Designing a nanobody against pyrophosphatase PpaX

The target is the pyrophosphatase PpaX from Propionicimonas, or possibly one domain of it. Its site includes an acidic cluster, nonpolar helical surfaces and a stretch rich in charged side chains.

Target sequence: MPRWSCVLFDLDGTVVNTIPLIIASYDYAMRQVLGERVGPEEARGWIGQTLYDTFHARYPDDADALISAYIEFNLASMQTMLEQYSGMRELLSDLVSSGVRIGVATSKRRSSAELTLRYSGLEDVIPVTVAMDDTERHKPHPEPLQLALERLGADPAGSVYIGDAVVDVQAAHAAGLPAISVSWGAVDADVLAAAKPEHLVSEMDQLRTLLLG

Starting nanobody: QVQLVESGGGSVQAGGSLRLSCAASGRTSIIFEMAWFRQAPGKERENVAVISRYLDSTYYAESVKGRFTISRDNAKNTVYLQMNSLKPEDTAVYYCAAIIDVDDDYGGPEYIAYWGQGTQVTVSS

All structures and changes in binding here come from prediction, not experiment. Numbering runs sequentially along each chain, not by an antibody scheme. Mutations are always in the binder, and each variant is compared with the parent, the best design so far.

What do R27L, L55Y, G108Y and Y111G do to the starting design? R27 in CDR1 forms a salt bridge with target E72, L55 in CDR2 rests on the target helix around L115, and the two CDR3 residues make only glancing contact. The variant is a far poorer predicted binder. It has no reliable pose, so the lost salt bridge is only one possible cause.

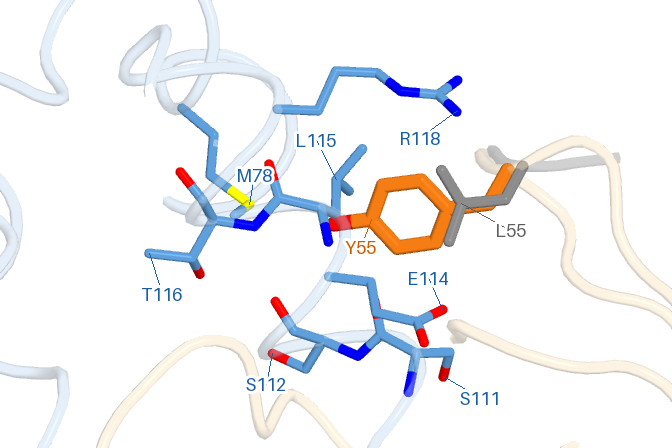
L55Y on the parent's pose near target E114, L115 and R118, with the old side chain gray, the new one orange and target residues blue. Here and below, any dashes link polar atoms that lie close in one sampled model; the discussion ignores those that don't recur across predictions.

How about I30V, D101T, D105F and G107K? I30 lies against target I71 and E72. In CDR3, D101 touches target R109, D105 sits by the like-charged target D12, and G107 grazes target T50. The set is expected to reduce affinity sharply. V30 keeps its contacts and K107 meets T50, but T101 and F105 hardly engage, and binder Y106 loses its hold on D12. A phenyl ring probably suits this polar spot badly.

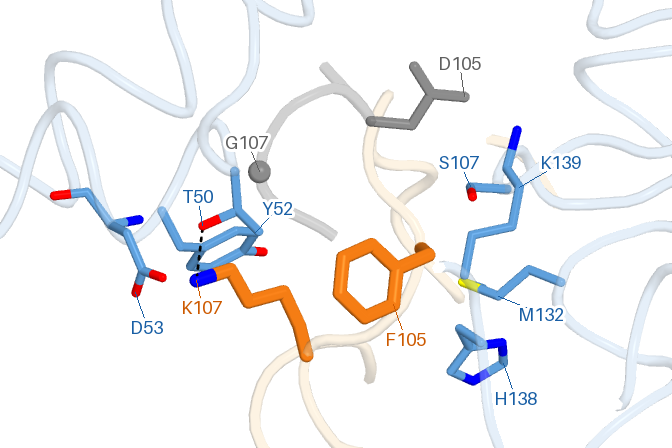
D105F and G107K near target T50, S107 and M132, with the parent overlaid on the new pose.

What happens with E33D, D105K and Y106V? E33 in CDR1 bonds to target R109 and S111, D105 neighbors target D12, and Y106 reaches target I22, I47 and D164. Together they are predicted to stabilize the complex, and this variant becomes the parent. D33 keeps both bonds, while K105 forms salt bridges with target D10 and D164. V106 settles against target I22, Y26, L51 and Y70 and pairs its backbone with L51. Offering the acidic cluster a positive charge is a likely reason, though no mutation is isolated.

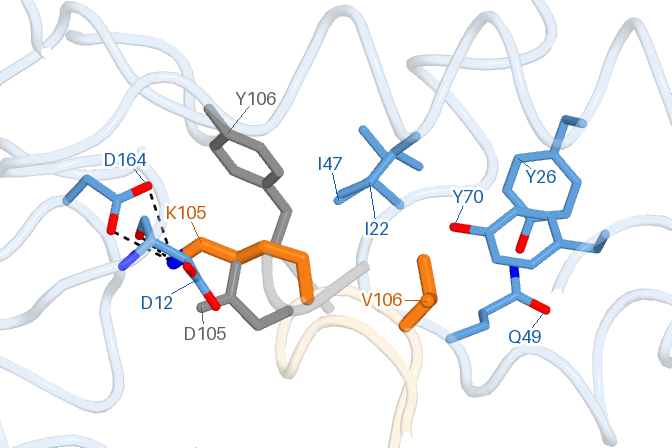
Y106V and D105K near target D12, I22, Y26 and D164, with the parent overlaid on the new pose.

Where do D33E, L55Y, D104G and P109A lead? D33 pairs with target R109, L55 covers target L115, D104 lies near target D10 and D12, and P109 touches target H138. The result is a much poorer predicted binder. E33 retains its bonds, and Y55 trades L115 for a hydrogen bond to target E123. G104 and A109 make little or no contact, and binder D103 and K105 leave target I22. Looser packing may be the cost.

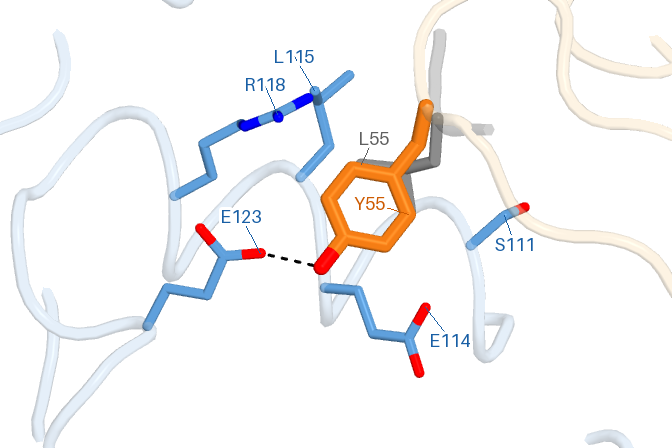
L55Y beside target E114, L115, R118 and E123.

What comes of S29D, D33E, D101N and D103Y? S29 hydrogen bonds to target E72, D33 to target S111 and D101 to target S112. D103 bonds to target T18 and forms a salt bridge with target K108. These mutations are predicted to destabilize the complex greatly. No dependable pose emerges, but an acid beside E72 and a bulky ring at 103 are both plausible problems.

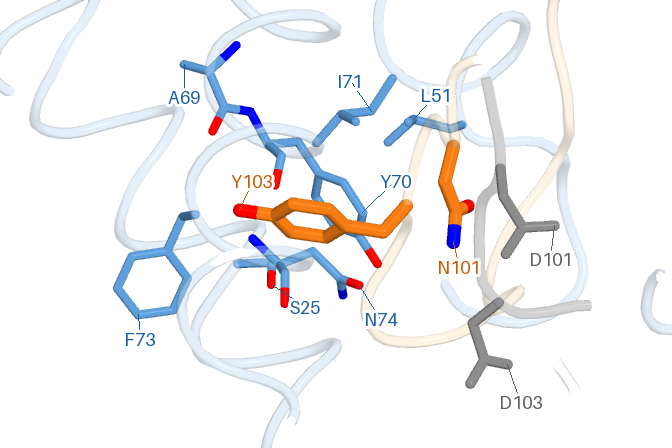
D103Y and D101N on the parent's pose, near target L51, Y70 and I71.

And S57R, D104S, G107N and P109G? S57 in CDR2 has no lasting contact, D104 faces target D10 and D12, G107 skims target T50, and P109 meets target H138. This combination is expected to enhance affinity and is carried forward. R57 forms salt bridges with target E114 and E123 despite the nearby target R118, and binder Y59 now hydrogen bonds to E114. S104 hydrogen bonds to D12, while N107 and G109 stay peripheral. Better charge matching in both places probably helps.

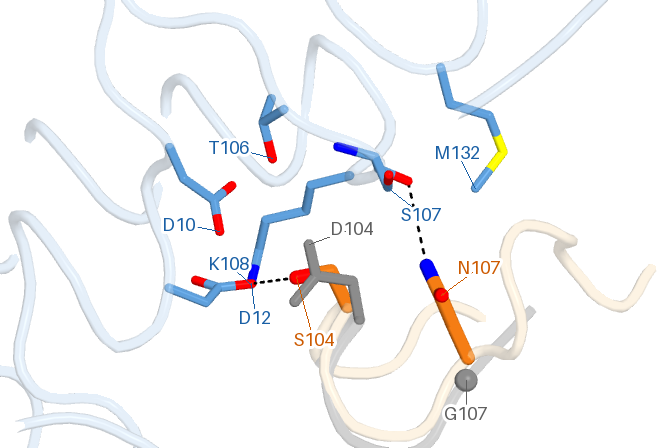
D104S and G107N near target D10, D12 and S107.

How does CDR2 respond to L55T, R57N and Y59N? L55 lies on target L115 and R118, R57 pairs with target E114 and E123, and Y59 covers target R110, S111 and E114. The variant is a poorer predicted binder. N57 manages a hydrogen bond to E114, but the salt bridges go, T55 only brushes R118, and N59 loses contact. The smaller polar side chains seem unable to cover this helix.

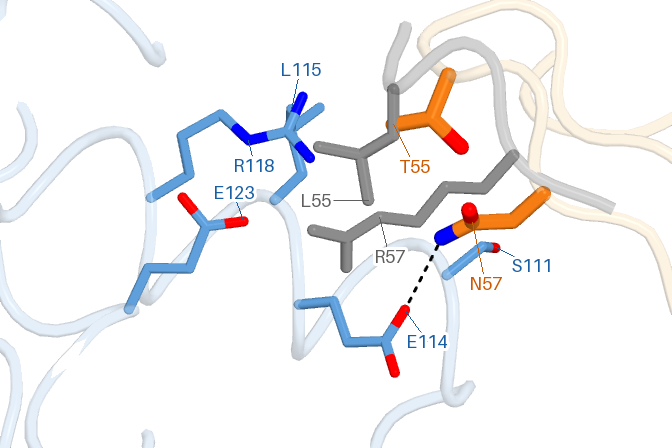
L55T and R57N beside target E114, L115, R118 and E123.

What is the effect of Y54F, D103Y, S104T and G109Q? Y54 rests on target L75 and L115, D103 bonds to target T18 and K108, S104 bonds to target D12, and G109 is barely in contact. Affinity is expected to be greatly reduced. With no trustworthy pose, contacts cannot explain it, though D103Y again removes a charged partner for K108.

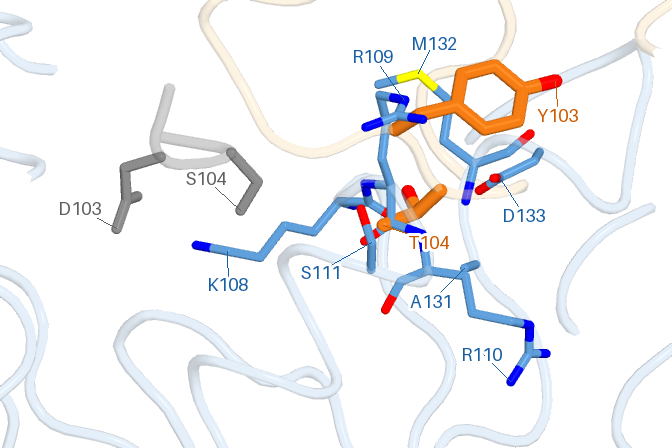
D103Y and S104T on the parent's pose, near target K108, R109 and M132.

What follows from D33E, D103S, K105D and N107D? D33 pairs with target R109, D103 with target K108, and K105 with target D10 and D164, while N107 skims target T50. The changes are predicted to destabilize the complex severely. The pose shifts and binder Y59 loses its contacts. E33 keeps its salt bridge, but S103 and D105 lose theirs, and D107 stays marginal. Reversing the charge next to the acidic cluster is a likely contributor.

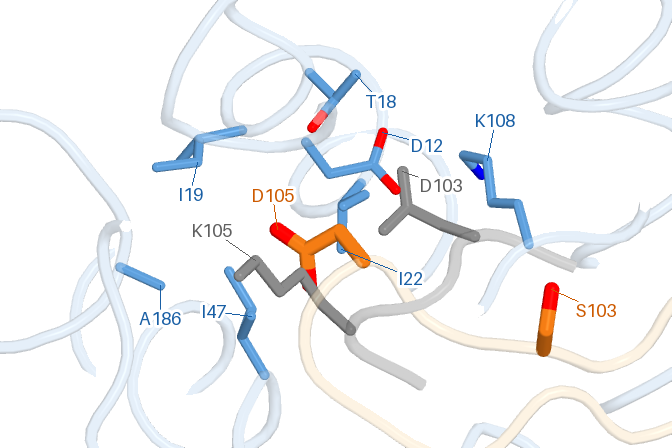
K105D and D103S near target D12, T18, I22 and K108.

How do I30A, D33S, D101E and D103N fare? I30 touches target I71 and E72, D33 and D101 both pair with target R109, and D103 pairs with target K108. They give a far poorer predicted binder. The pose is uncertain, but neutralizing two acids that face basic residues could account for it, as could trimming I30.

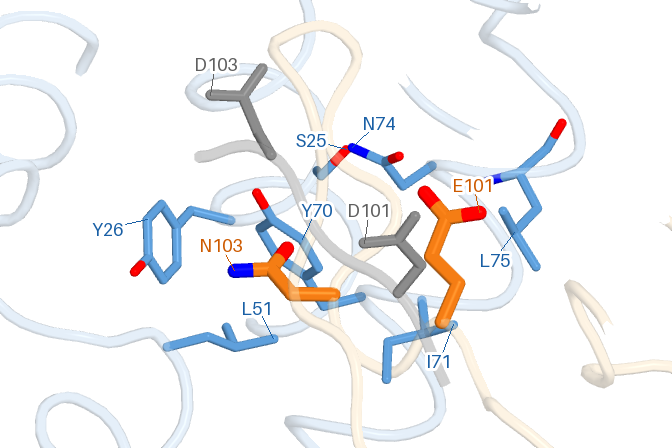
D103N and D101E on the parent's pose, near target Y26, L51 and I71.

What about K105D, V106P and N107G, side by side in CDR3? K105 bridges target D10 and D164, V106 shares a backbone hydrogen bond with target L51, and N107 grazes target T50. The trio is expected to reduce affinity substantially. D105 now faces like charges at target D10 and D12, P106 loses L51, and G107 barely makes contact. Repulsion probably contributes, and proline has no backbone NH to donate.

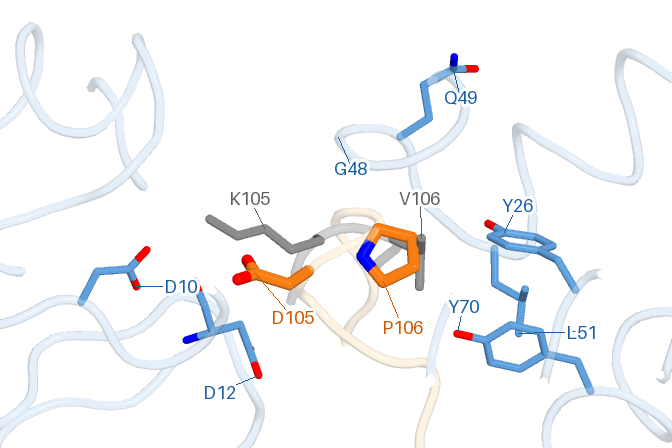
K105D and V106P near target D10, D12 and L51.

What do K105M, V106T, G109F and Y111E bring? K105 sits in the acidic cluster, V106 lies on target L51, G109 skims target H138, and Y111 touches target R109 and M132. A large destabilization of the complex is predicted. There is no credible pose to inspect, although methionine, for all its similar length, cannot make the lysine's salt bridges.

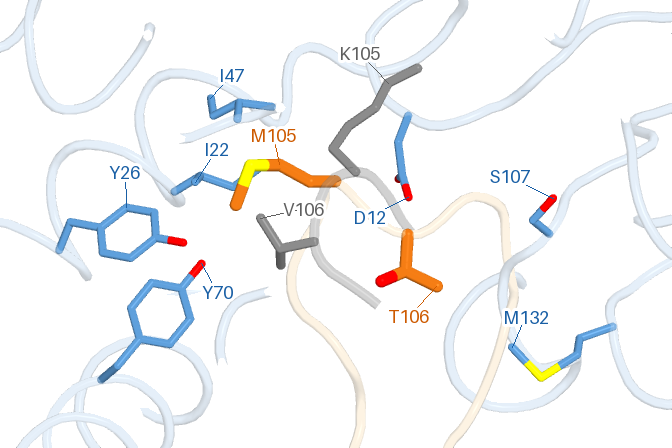
K105M and V106T on the parent's pose, near target D12, I22 and I47.

How does the design take I30L, D33E and V102E? I30 and V102 both touch target I71, and D33 bonds to target R109 and S111. This is a much poorer predicted binder. Its placement is unresolved, but putting a charge against nonpolar I71 makes V102E a reasonable suspect.

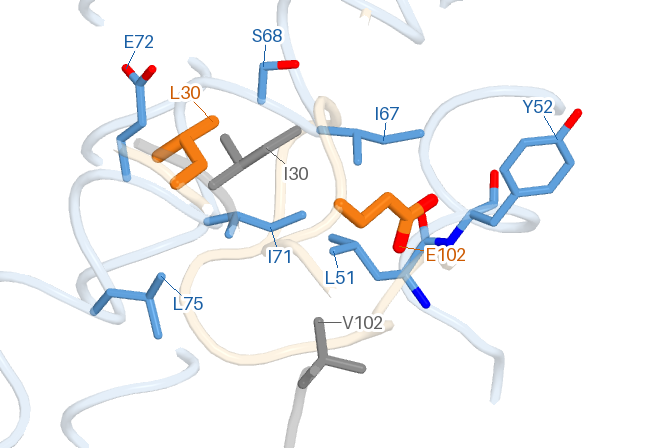
I30L and V102E on the parent's pose, near target L51, I71 and E72.

What results from R27G, D103Y and G109R? R27 bonds to target S68 and E72, D103 to target T18 and K108, and G109 lies lightly by target M132. They are predicted to destabilize the complex strongly. No pose can be relied on, though giving up two salt bridges is a possible cause.

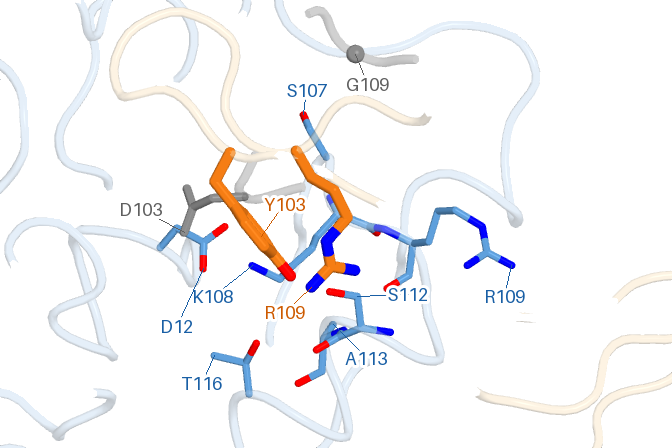
D103Y and G109R on the parent's pose, near target D12, K108 and R109.

What changes with I30L, R53K, G108N and Y111I? I30 touches target I71 and E72, R53 has no regular partner, G108 grazes target T50, and Y111 meets target R109 and M132. The variant is expected to enhance affinity and becomes the parent. L30 adds target S68, N108 packs against T50, and binder V102 reaches target L51. K53 still has no partner, I111 barely makes contact, and binder D101 loses its salt bridge. The contacts do not clearly explain the gain, but it suggests that I30L was not the main trouble when combined with V102E.

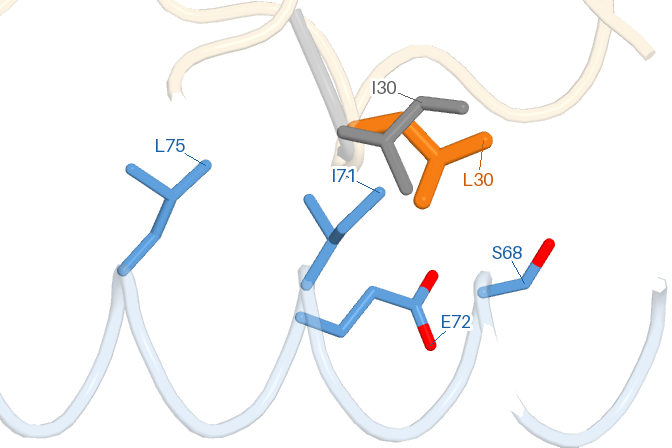
I30L beside target S68, I71, E72 and L75.

Which design comes out best? This last variant does, with a confidently modelled interface, and it is a far better predicted binder than the start. It carries I30L, E33D, R53K, S57R, D104S, D105K, Y106V, G107N, G108N, P109G and Y111I.

Final nanobody: QVQLVESGGGSVQAGGSLRLSCAASGRTSLIFDMAWFRQAPGKERENVAVISKYLDRTYYAESVKGRFTISRDNAKNTVYLQMNSLKPEDTAVYYCAAIIDVDSKVNNGEIIAYWGQGTQVTVSS

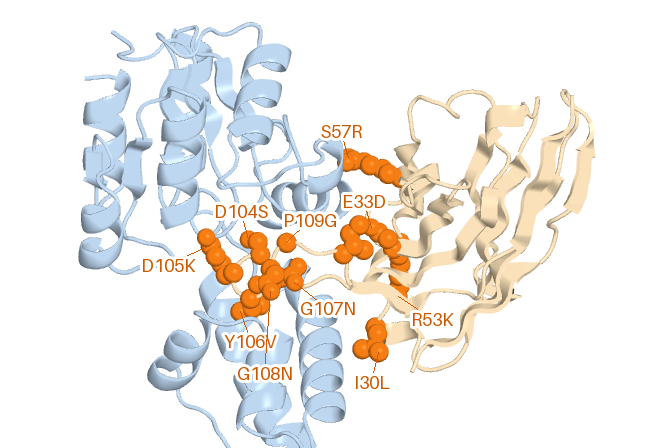
The final complex, with the target pale blue, the binder pale orange and side chains that differ from the start as orange spheres.

What does this target want from a binder? The mutations came in groups, so single positions are judged by inference. In CDR3, the predictions favor lysine at 105 for the acidic cluster, serine at 104 to hydrogen bond with target D12, aspartate at 103 by target T18, and valine at 102 and 106 against target L51. In CDR2, they favor leucine at 55 and tyrosine at 59 on the target helix, with arginine at 57 for target E114 and E123. In CDR1, they favor R27 and S29 facing target E72, nonpolar side chains at 30 and 32, and an acid at 33 for target R109.

The predictions argue against acidic or nonpolar side chains at 105, a charge at 102, proline at 106 and shrinking the CDR2 contacts. Every variant that replaces binder D103 or R27 is also a far poorer predicted binder, although neither is ever changed alone.